Side-chain changes in a minibinder against a polymerase nucleotidyl transferase domain

The surface covered by the binder consisted of a leucine-bearing helix end and nearby loops, where hydrophobic side chains lay among charged ones. It belonged to a polymerase nucleotidyl transferase domain-containing protein from the Patescibacteria group. All structures and binding outcomes here were computed, and none was tested by experiment.

Target sequence: MELEGLLNQLDELGLPKDQYAITSSGPLAVRGIRPAKDLDLVVSDNLWQELIGRYPVKDLGLCQSIQIGEIEILGNFKDGQLISSEQQITEADIINSHRYVNLDTIIKFKKLLSRDKDLADIKLIEEYLAKQ

Starting binder sequence: SSPRMRRLEAELERLIEASVREGGESEELQRQAAALAKKIFGDDEELRKNFEKIHRNLLAATAAGDREAAAFALEQLRFNRQFLGYRQQ

This is the structural model for those sequences.
């Protein structure tokens, strides 16, 4: 599914755009760095509290998730976050009317995850940034 | 979180404490890390090997007195634990 189709699904949820940001692969896809198969969101605490009243919640240990079609929403970070969800949203890049977690933050998170696919993404992001 | 997840989180913290206290090459701590990775990630070899890699980096950094590298490895281990419950689904 193309990014525009995923964004249409996201917009159908009717979420307040100033209370969430697209993270993980979305920030790469919107810049043409590589495609995204799904959307991952971080949300404000207020939006999270509203969502847990409407959707089943999966416990991931130190955080929780809500899955709605191709969209995964992360919240309730029990030990906190390196960069809070509120800060990620506030510092997000606004591209075509959606907030995307900025690439510097994405690189920091992928360095912490350090899976082979995360390291490959860092390389792609760095190549993109070098050509700007 | 479930009682099982709380036990795994406690086991992780004990491994971290021992690794920082002892540091350096330790076959016993590496065996403990591999066993814990198997409990956490099961048959997901990529996640198990990634966890074991990060733990070896912590041991090496501690032995070298490299406080920045050790702190980063600790941050990585703690960041990655947030997926404990996800992999049990």
């Amino acid at each position: 599914m193309e990014l525009e189709g995923l964004l249409n699904q996201l917009d159908e949820l009717g979420l307040p755009k100033d209370q969430y940001a697209i993270t993980s692969s979305g920030p790469l896809a919107v810049r043409g760095i590589r495609p995204a198969k799904d959307l991952d969101l971080v949300v404000s605490d207020n939006l999270w509290q509203e969502l847990i009243g409407r959707y089943p919640v999966k416990d991931l240990g130190l955080c929780q998730s809500i899955q709605i079609g191709e969209i995964e929403i992360l919240g309730n970070f029990k030990d906190g976050q390196l960069i809070s969800s509120e800060q990620q949203i506030t510092e997000a890049d606004i591209i075509n009317s959606h907030r995307y977690v900025n690439l510097d933050t994405i690189i920091k998170f992928k360095k912490l995850l350090s899976r082979d696919k995360d390291l490959a993404d860092i390389k792609l992001i760095e190549e993109y940034l070098a050509k700007q | 979180s479930s009682p099982r997840m709380r036990r795994l989180e406690a086991e992780l913290e004990r491994l971290i404490e021992a690794s920082v206290r002892e540091g350096g090459e330790s076959e016993e701590l590496q065996r403990q890390a591999a066993a814990l990775a198997k409990k956490i990630f099961g048959d997901d070899e990529e996640l198990r090997k990634n966890f074991e890699k990060i733990h070896r980096n912590l041991l090496a950094a501690t032995a070298a007195g490299d406080r920045e590298a050790a702190a980063f490895a600790l941050e990585q281990l703690r960041f990655n634990r947030q997926f404990l419950g996800y992999r049990q689904q």

The 89-residue starting binder engaged the target mainly through helix 4, whose F72, E75, Q76, F79, N80 and F83 gathered around target L112 and L113. From helix 3, N50 and K53 hydrogen-bonded to the backbone of target L113 and S114, respectively, while binder R81 formed a salt bridge with target D79. Each variant was made from the best design so far, called the template, and compared with it.

N50E/I54M/Q82Y sent computed binding sharply down. In the template, N50 had also rested against target R115, while I54 and Q82 only grazed the target. The variant could not be placed reliably, so its contacts were unknown and no single change could be blamed.

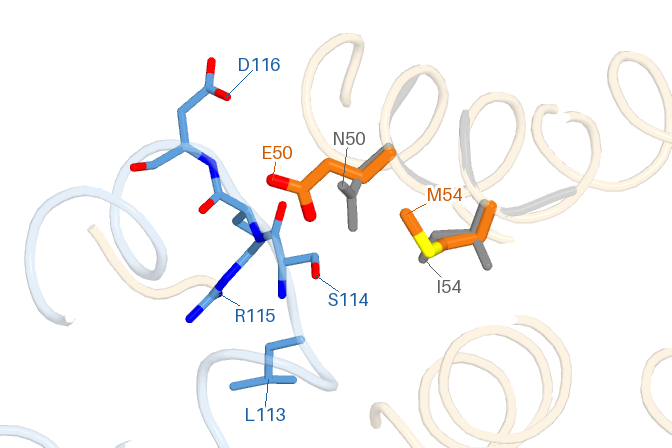
N50E and I54M laid onto the template's pose near target L113, S114, R115 and D116, with old side chains gray, new ones orange and target residues blue. Each close-up shows one of several predicted models, with close polar atoms joined by dashes; some don't hold up in repeat predictions, and the text doesn't count them.

With N50L/Q76E/R81L, computed binding also fell steeply, and no dependable pose emerged. Leucine could reproduce neither the side-chain hydrogen bond of N50 nor the salt bridge of R81. Q76 had bonded to target S114 and the backbone of K111, and glutamate lacks its amide donor. Any of these differences might have mattered.

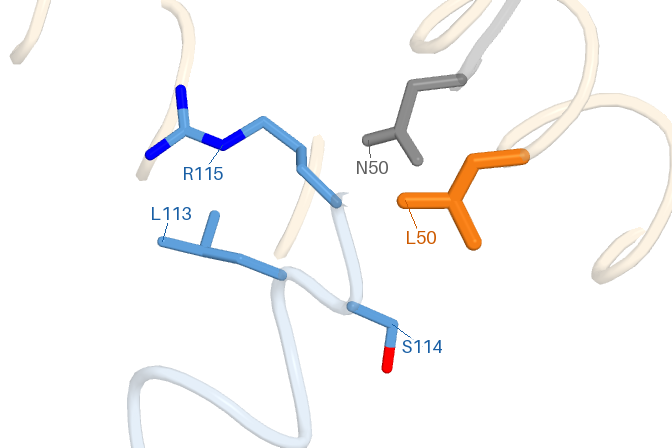
N50L beside target L113, S114 and R115.

L47W raised computed binding by a large margin. The leucine in helix 3 had only brushed target R115, whereas tryptophan packed against it, plausibly because a broad indole ring suits the long chain and flat guanidinium group of arginine. The gain came although binder N80 lost its hydrogen bond to the backbone of target L112 and binder Y86 lost its packing with target L60. This variant became the template.

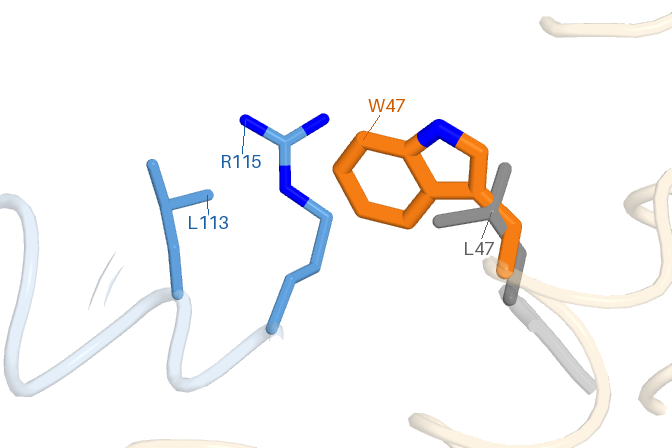
L47W beside target L113 and R115.

E75F lowered computed binding. Both side chains lay against target L112, so the aromatic ring found no new partner. Binder Q76 gained a hydrogen bond to the backbone of that leucine, but binder F72 came away from target K111. The ring may have disturbed its neighbours in helix 4.

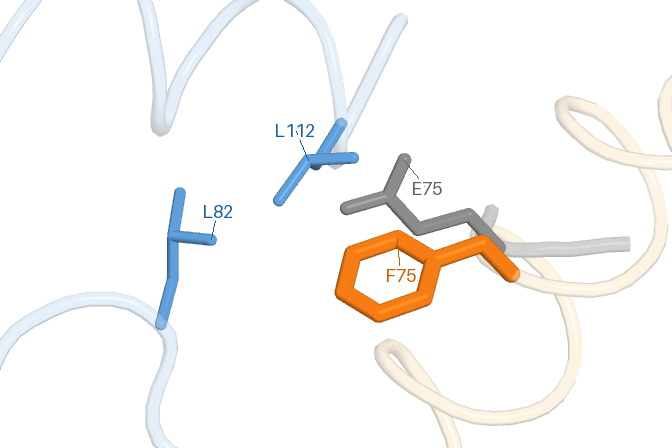
E75F with target L82 and L112.

Computed binding dropped far below the template's with M5Y/K53Q/F72H. Tyrosine in helix 1 settled against target G61 and L62, where methionine had made only glancing contact with the loop. However, Q53 lost the hydrogen bond to the backbone of target S114, and H72 gave up target K111 and merely skimmed L112. These losses probably outweighed the added packing.

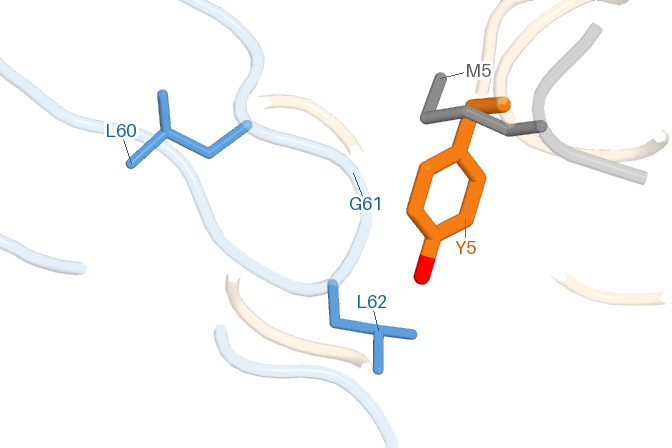
M5Y near target L60, G61 and L62.

F79Q/R81N/Q89E brought a large fall in computed binding and left the pose uncertain. Binder F79 had covered target F109, L112 and L113, a hydrophobic patch that polar glutamine would be expected to suit poorly. The variant also removed the arginine that had reached target L62 and D79, and placed an acid at the binder's last position, which had scarcely met target K58 and L60.

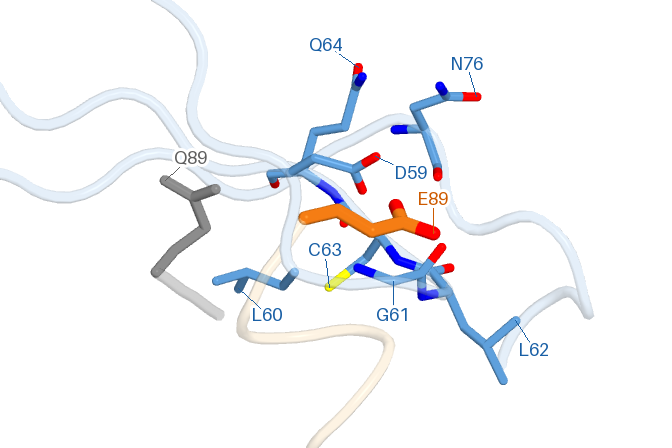
Q89E laid onto the template's pose near target D59, L60, G61 and L62.

P3E/M5F/Q89N left computed binding about level. Binder position 3 made no lasting contact in either form. F5 now packed against target G61 and N89 against target K58, and binder F72 regained target L112. These extra contacts brought no clear benefit, and the template was retained.

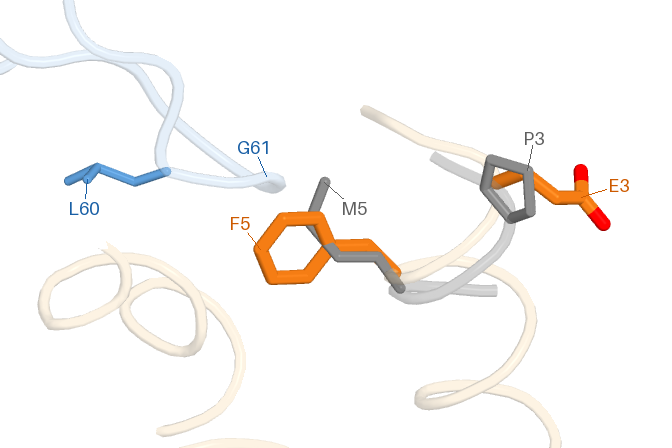
M5F and P3E with target L60 and G61.

For N50S/E75Q/F79P, computed binding went down greatly, with no trustworthy pose. Serine may have been too short to replace the bond from N50 to the backbone of target L113. Proline removed the ring of F79 from the hydrophobic patch and could also have distorted helix 4. The effect of changing E75, formerly against target L112, could not be separated.

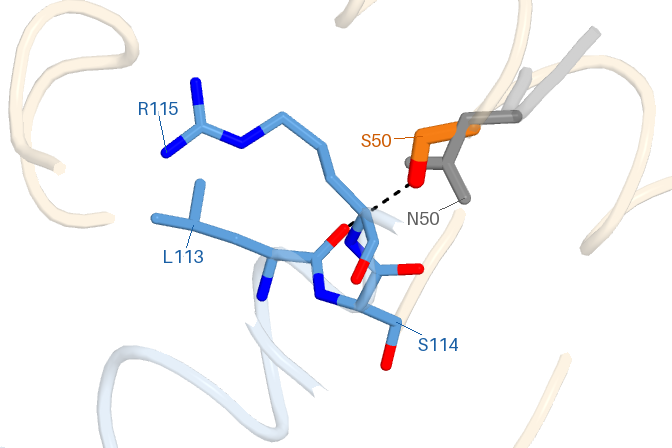
N50S near target L113, S114 and R115.

N50D/R81S/F83M likewise cut computed binding heavily, and the binder's position was unresolved. Aspartate resembles asparagine in shape, but its charged side chain cannot donate a hydrogen bond to a backbone carbonyl. That was only one possible cause, since R81 and the F83 ring that had lain on target L113 were also replaced.

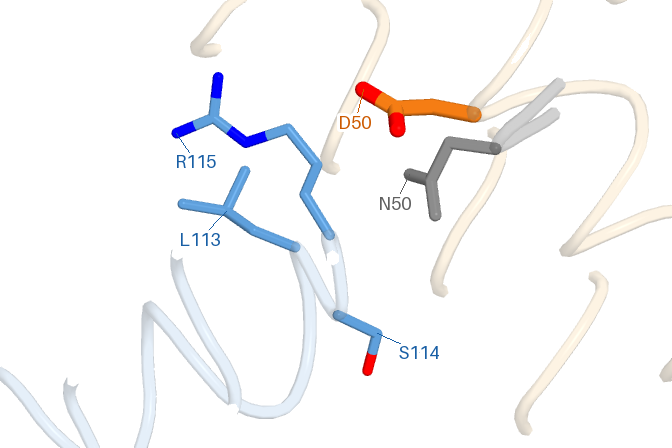
N50D with target L113, S114 and R115.

A large decrease in computed binding followed E75R/F79L/R81Q. R75 stayed against target L112, as did L79, but the smaller leucine no longer reached target F109 or L113. Binder Q81 held neither target L62 nor D79. Among other rearrangements, binder G85 lost a backbone hydrogen bond with target L60. New packing by binder F83 and R87 on that loop apparently failed to compensate.

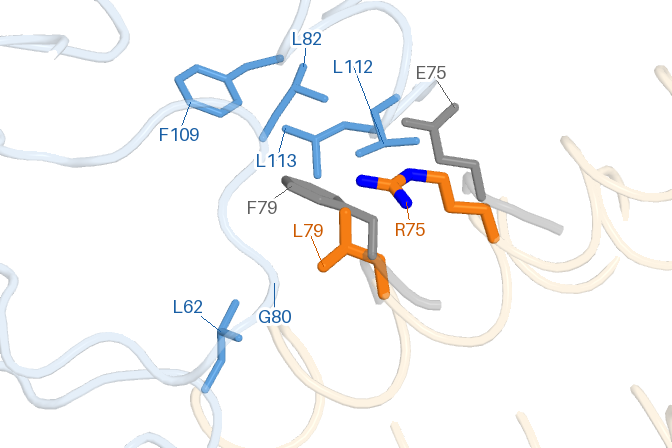
F79L and E75R with target L62, L82, F109, L112 and L113.

M5P/K53Y/R81G drove computed binding far down, and the binder shifted on the target. Neither P5 nor Y53 kept a stable contact, so the bond to the backbone of target S114 was gone. Binder G81 lost the salt bridge and only grazed target L62. Binder N80 regained its bond to target L112 and Q82 met target L62, but the backbone bond from G85 to target L60 was lost.

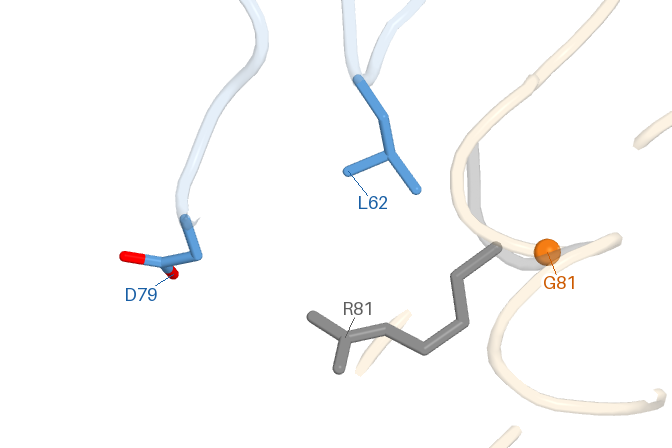
R81G beside target L62 and D79.

Computed binding was much lower with W47Q/N50Q/F72D, for which no reliable complex was obtained. W47 and N50 had both lain against target R115, and binder F72 against target K111. Glutamine kept the amide at position 50 but lengthened its reach, which may have spoiled the hydrogen-bond geometry. Replacing the aromatic rings with polar groups was another plausible cause.

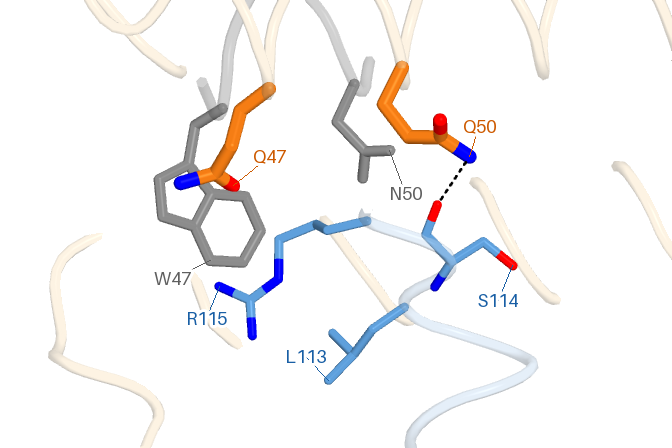
N50Q and W47Q near target L113, S114 and R115.

E9D/R67A/Q82I moved computed binding up. Binder positions 9 and 67 had no persistent target contact before or after. Q82 had lightly touched target L60, L62 and F77, whereas I82 packed against target G80, whose lack of a side chain may have let it sit close. Binder K53 also gained a salt bridge to target D116, and F72 added packing with target L112. Isoleucine offered the most direct explanation but was not tested alone. All three changes entered the template.

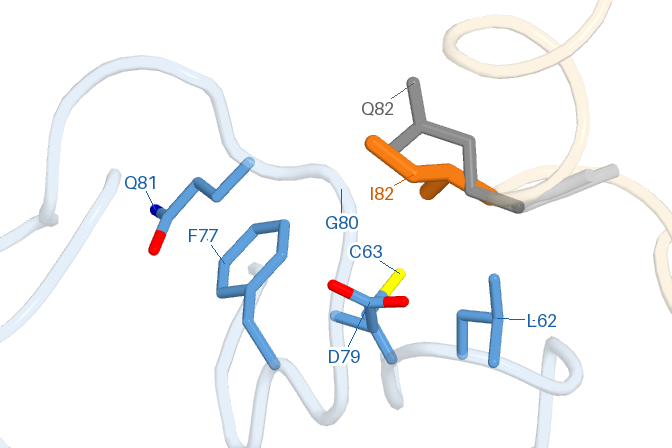
Q82I among target L62, F77, D79, G80 and Q81.

With K53N/L84I/Q89L, computed binding went steeply down. The short, neutral N53 lost both the bond to the backbone of target S114 and the salt bridge to D116. Binder position 84 lost a faint contact with target L60, and binder E46 left target R115. L89 added target L60 to the existing contact with K58, and I82 reached target F77, but extra loop packing again seemed a poor exchange for the lysine.

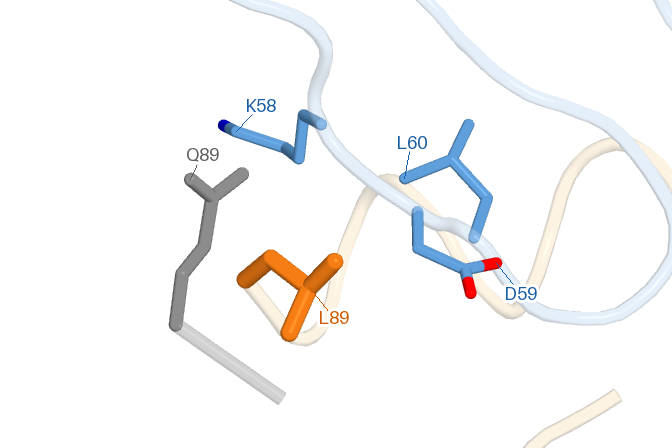
Q89L beside target K58, D59 and L60.

N80S alone produced a large drop in computed binding. In this template, binder N80 was again hydrogen-bonded to the backbone of target L112. Serine made no sustained contact, probably because it was too short, and the salt bridge from binder K53 to target D116 disappeared too. Since L47W had succeeded despite losing the same hydrogen bond, the asparagine may also have mattered by positioning nearby residues.

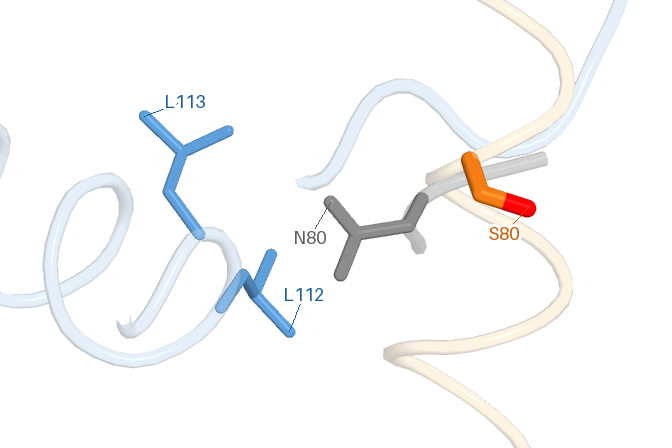
N80S with target L112 and L113.

Computed binding rose with E28A/W47L/Y86G. Binder position 28 still had no stable contact, and position 86 still only brushed target L60. The restored L47 gave up target L113 but packed against R115, unlike the starting leucine. Elsewhere, binder D9 met target L62, and binder N80 and R81 gained hydrogen bonds to the backbone of target L113 and L60, respectively. Binder E46, K53 and F83 lost their respective contacts with target R115, D116 and L113. Contacts at the changed positions did not explain the gain, although tryptophan was evidently dispensable in this setting. The changes were kept.

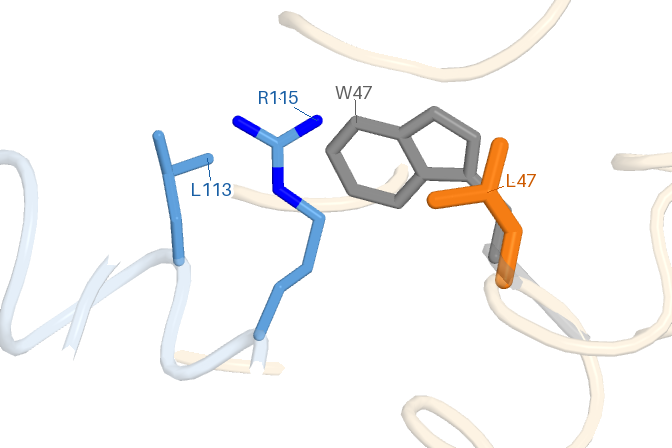
W47L beside target L113 and R115.

That variant was the best overall, with a confidently predicted interface and computed binding far above that of the starting design. Its net changes were E9D/E28A/R67A/Q82I/Y86G.

Final binder sequence: SSPRMRRLDAELERLIEASVREGGESEALQRQAAALAKKIFGDDEELRKNFEKIHRNLLAATAAGDAEAAAFALEQLRFNRIFLGGRQQ

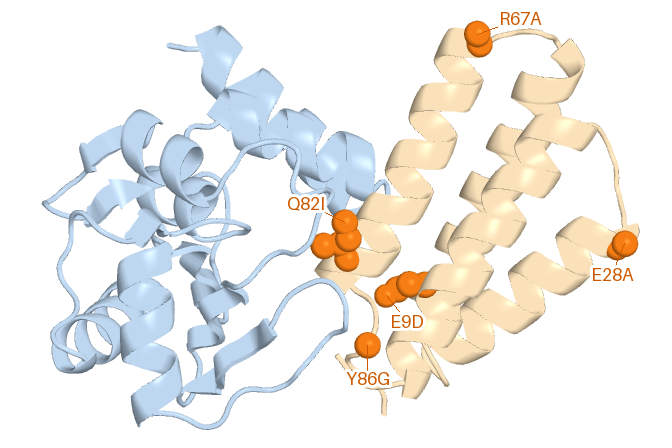
The whole final complex, with the target pale blue, the binder pale orange and side chains that differ from the start as orange spheres.

Overall, the predictions favored a binder that combined hydrophobic cover of the target's helix end with hydrogen bonds to its backbone. Aromatic F79 covered target F109, L112 and L113, while F72 lay on target K111 and L112. The amides of binder N50, Q76 and N80 and the long, positive K53 bonded to the backbone from target K111 to S114. Of these, only N80 was changed in isolation, but every variant that replaced any of them had much lower computed binding. Binder position 47 suited a hydrophobic side chain against target R115, either tryptophan or leucine depending on the rest of the design.

At the target's other loops, the predictions favored binder R81, which finally engaged target L62 and the backbone of L60, and hydrophobic I82 against target L62, F77 and G80, though both were judged only in combined changes. They disfavored shortening N80, placing phenylalanine at binder position 75, and combinations that removed R81, the backbone-bonding side chains or the rings of F72 and F79. Extra packing near the binder's ends gave no clear predicted benefit and did not offset losses at these central positions.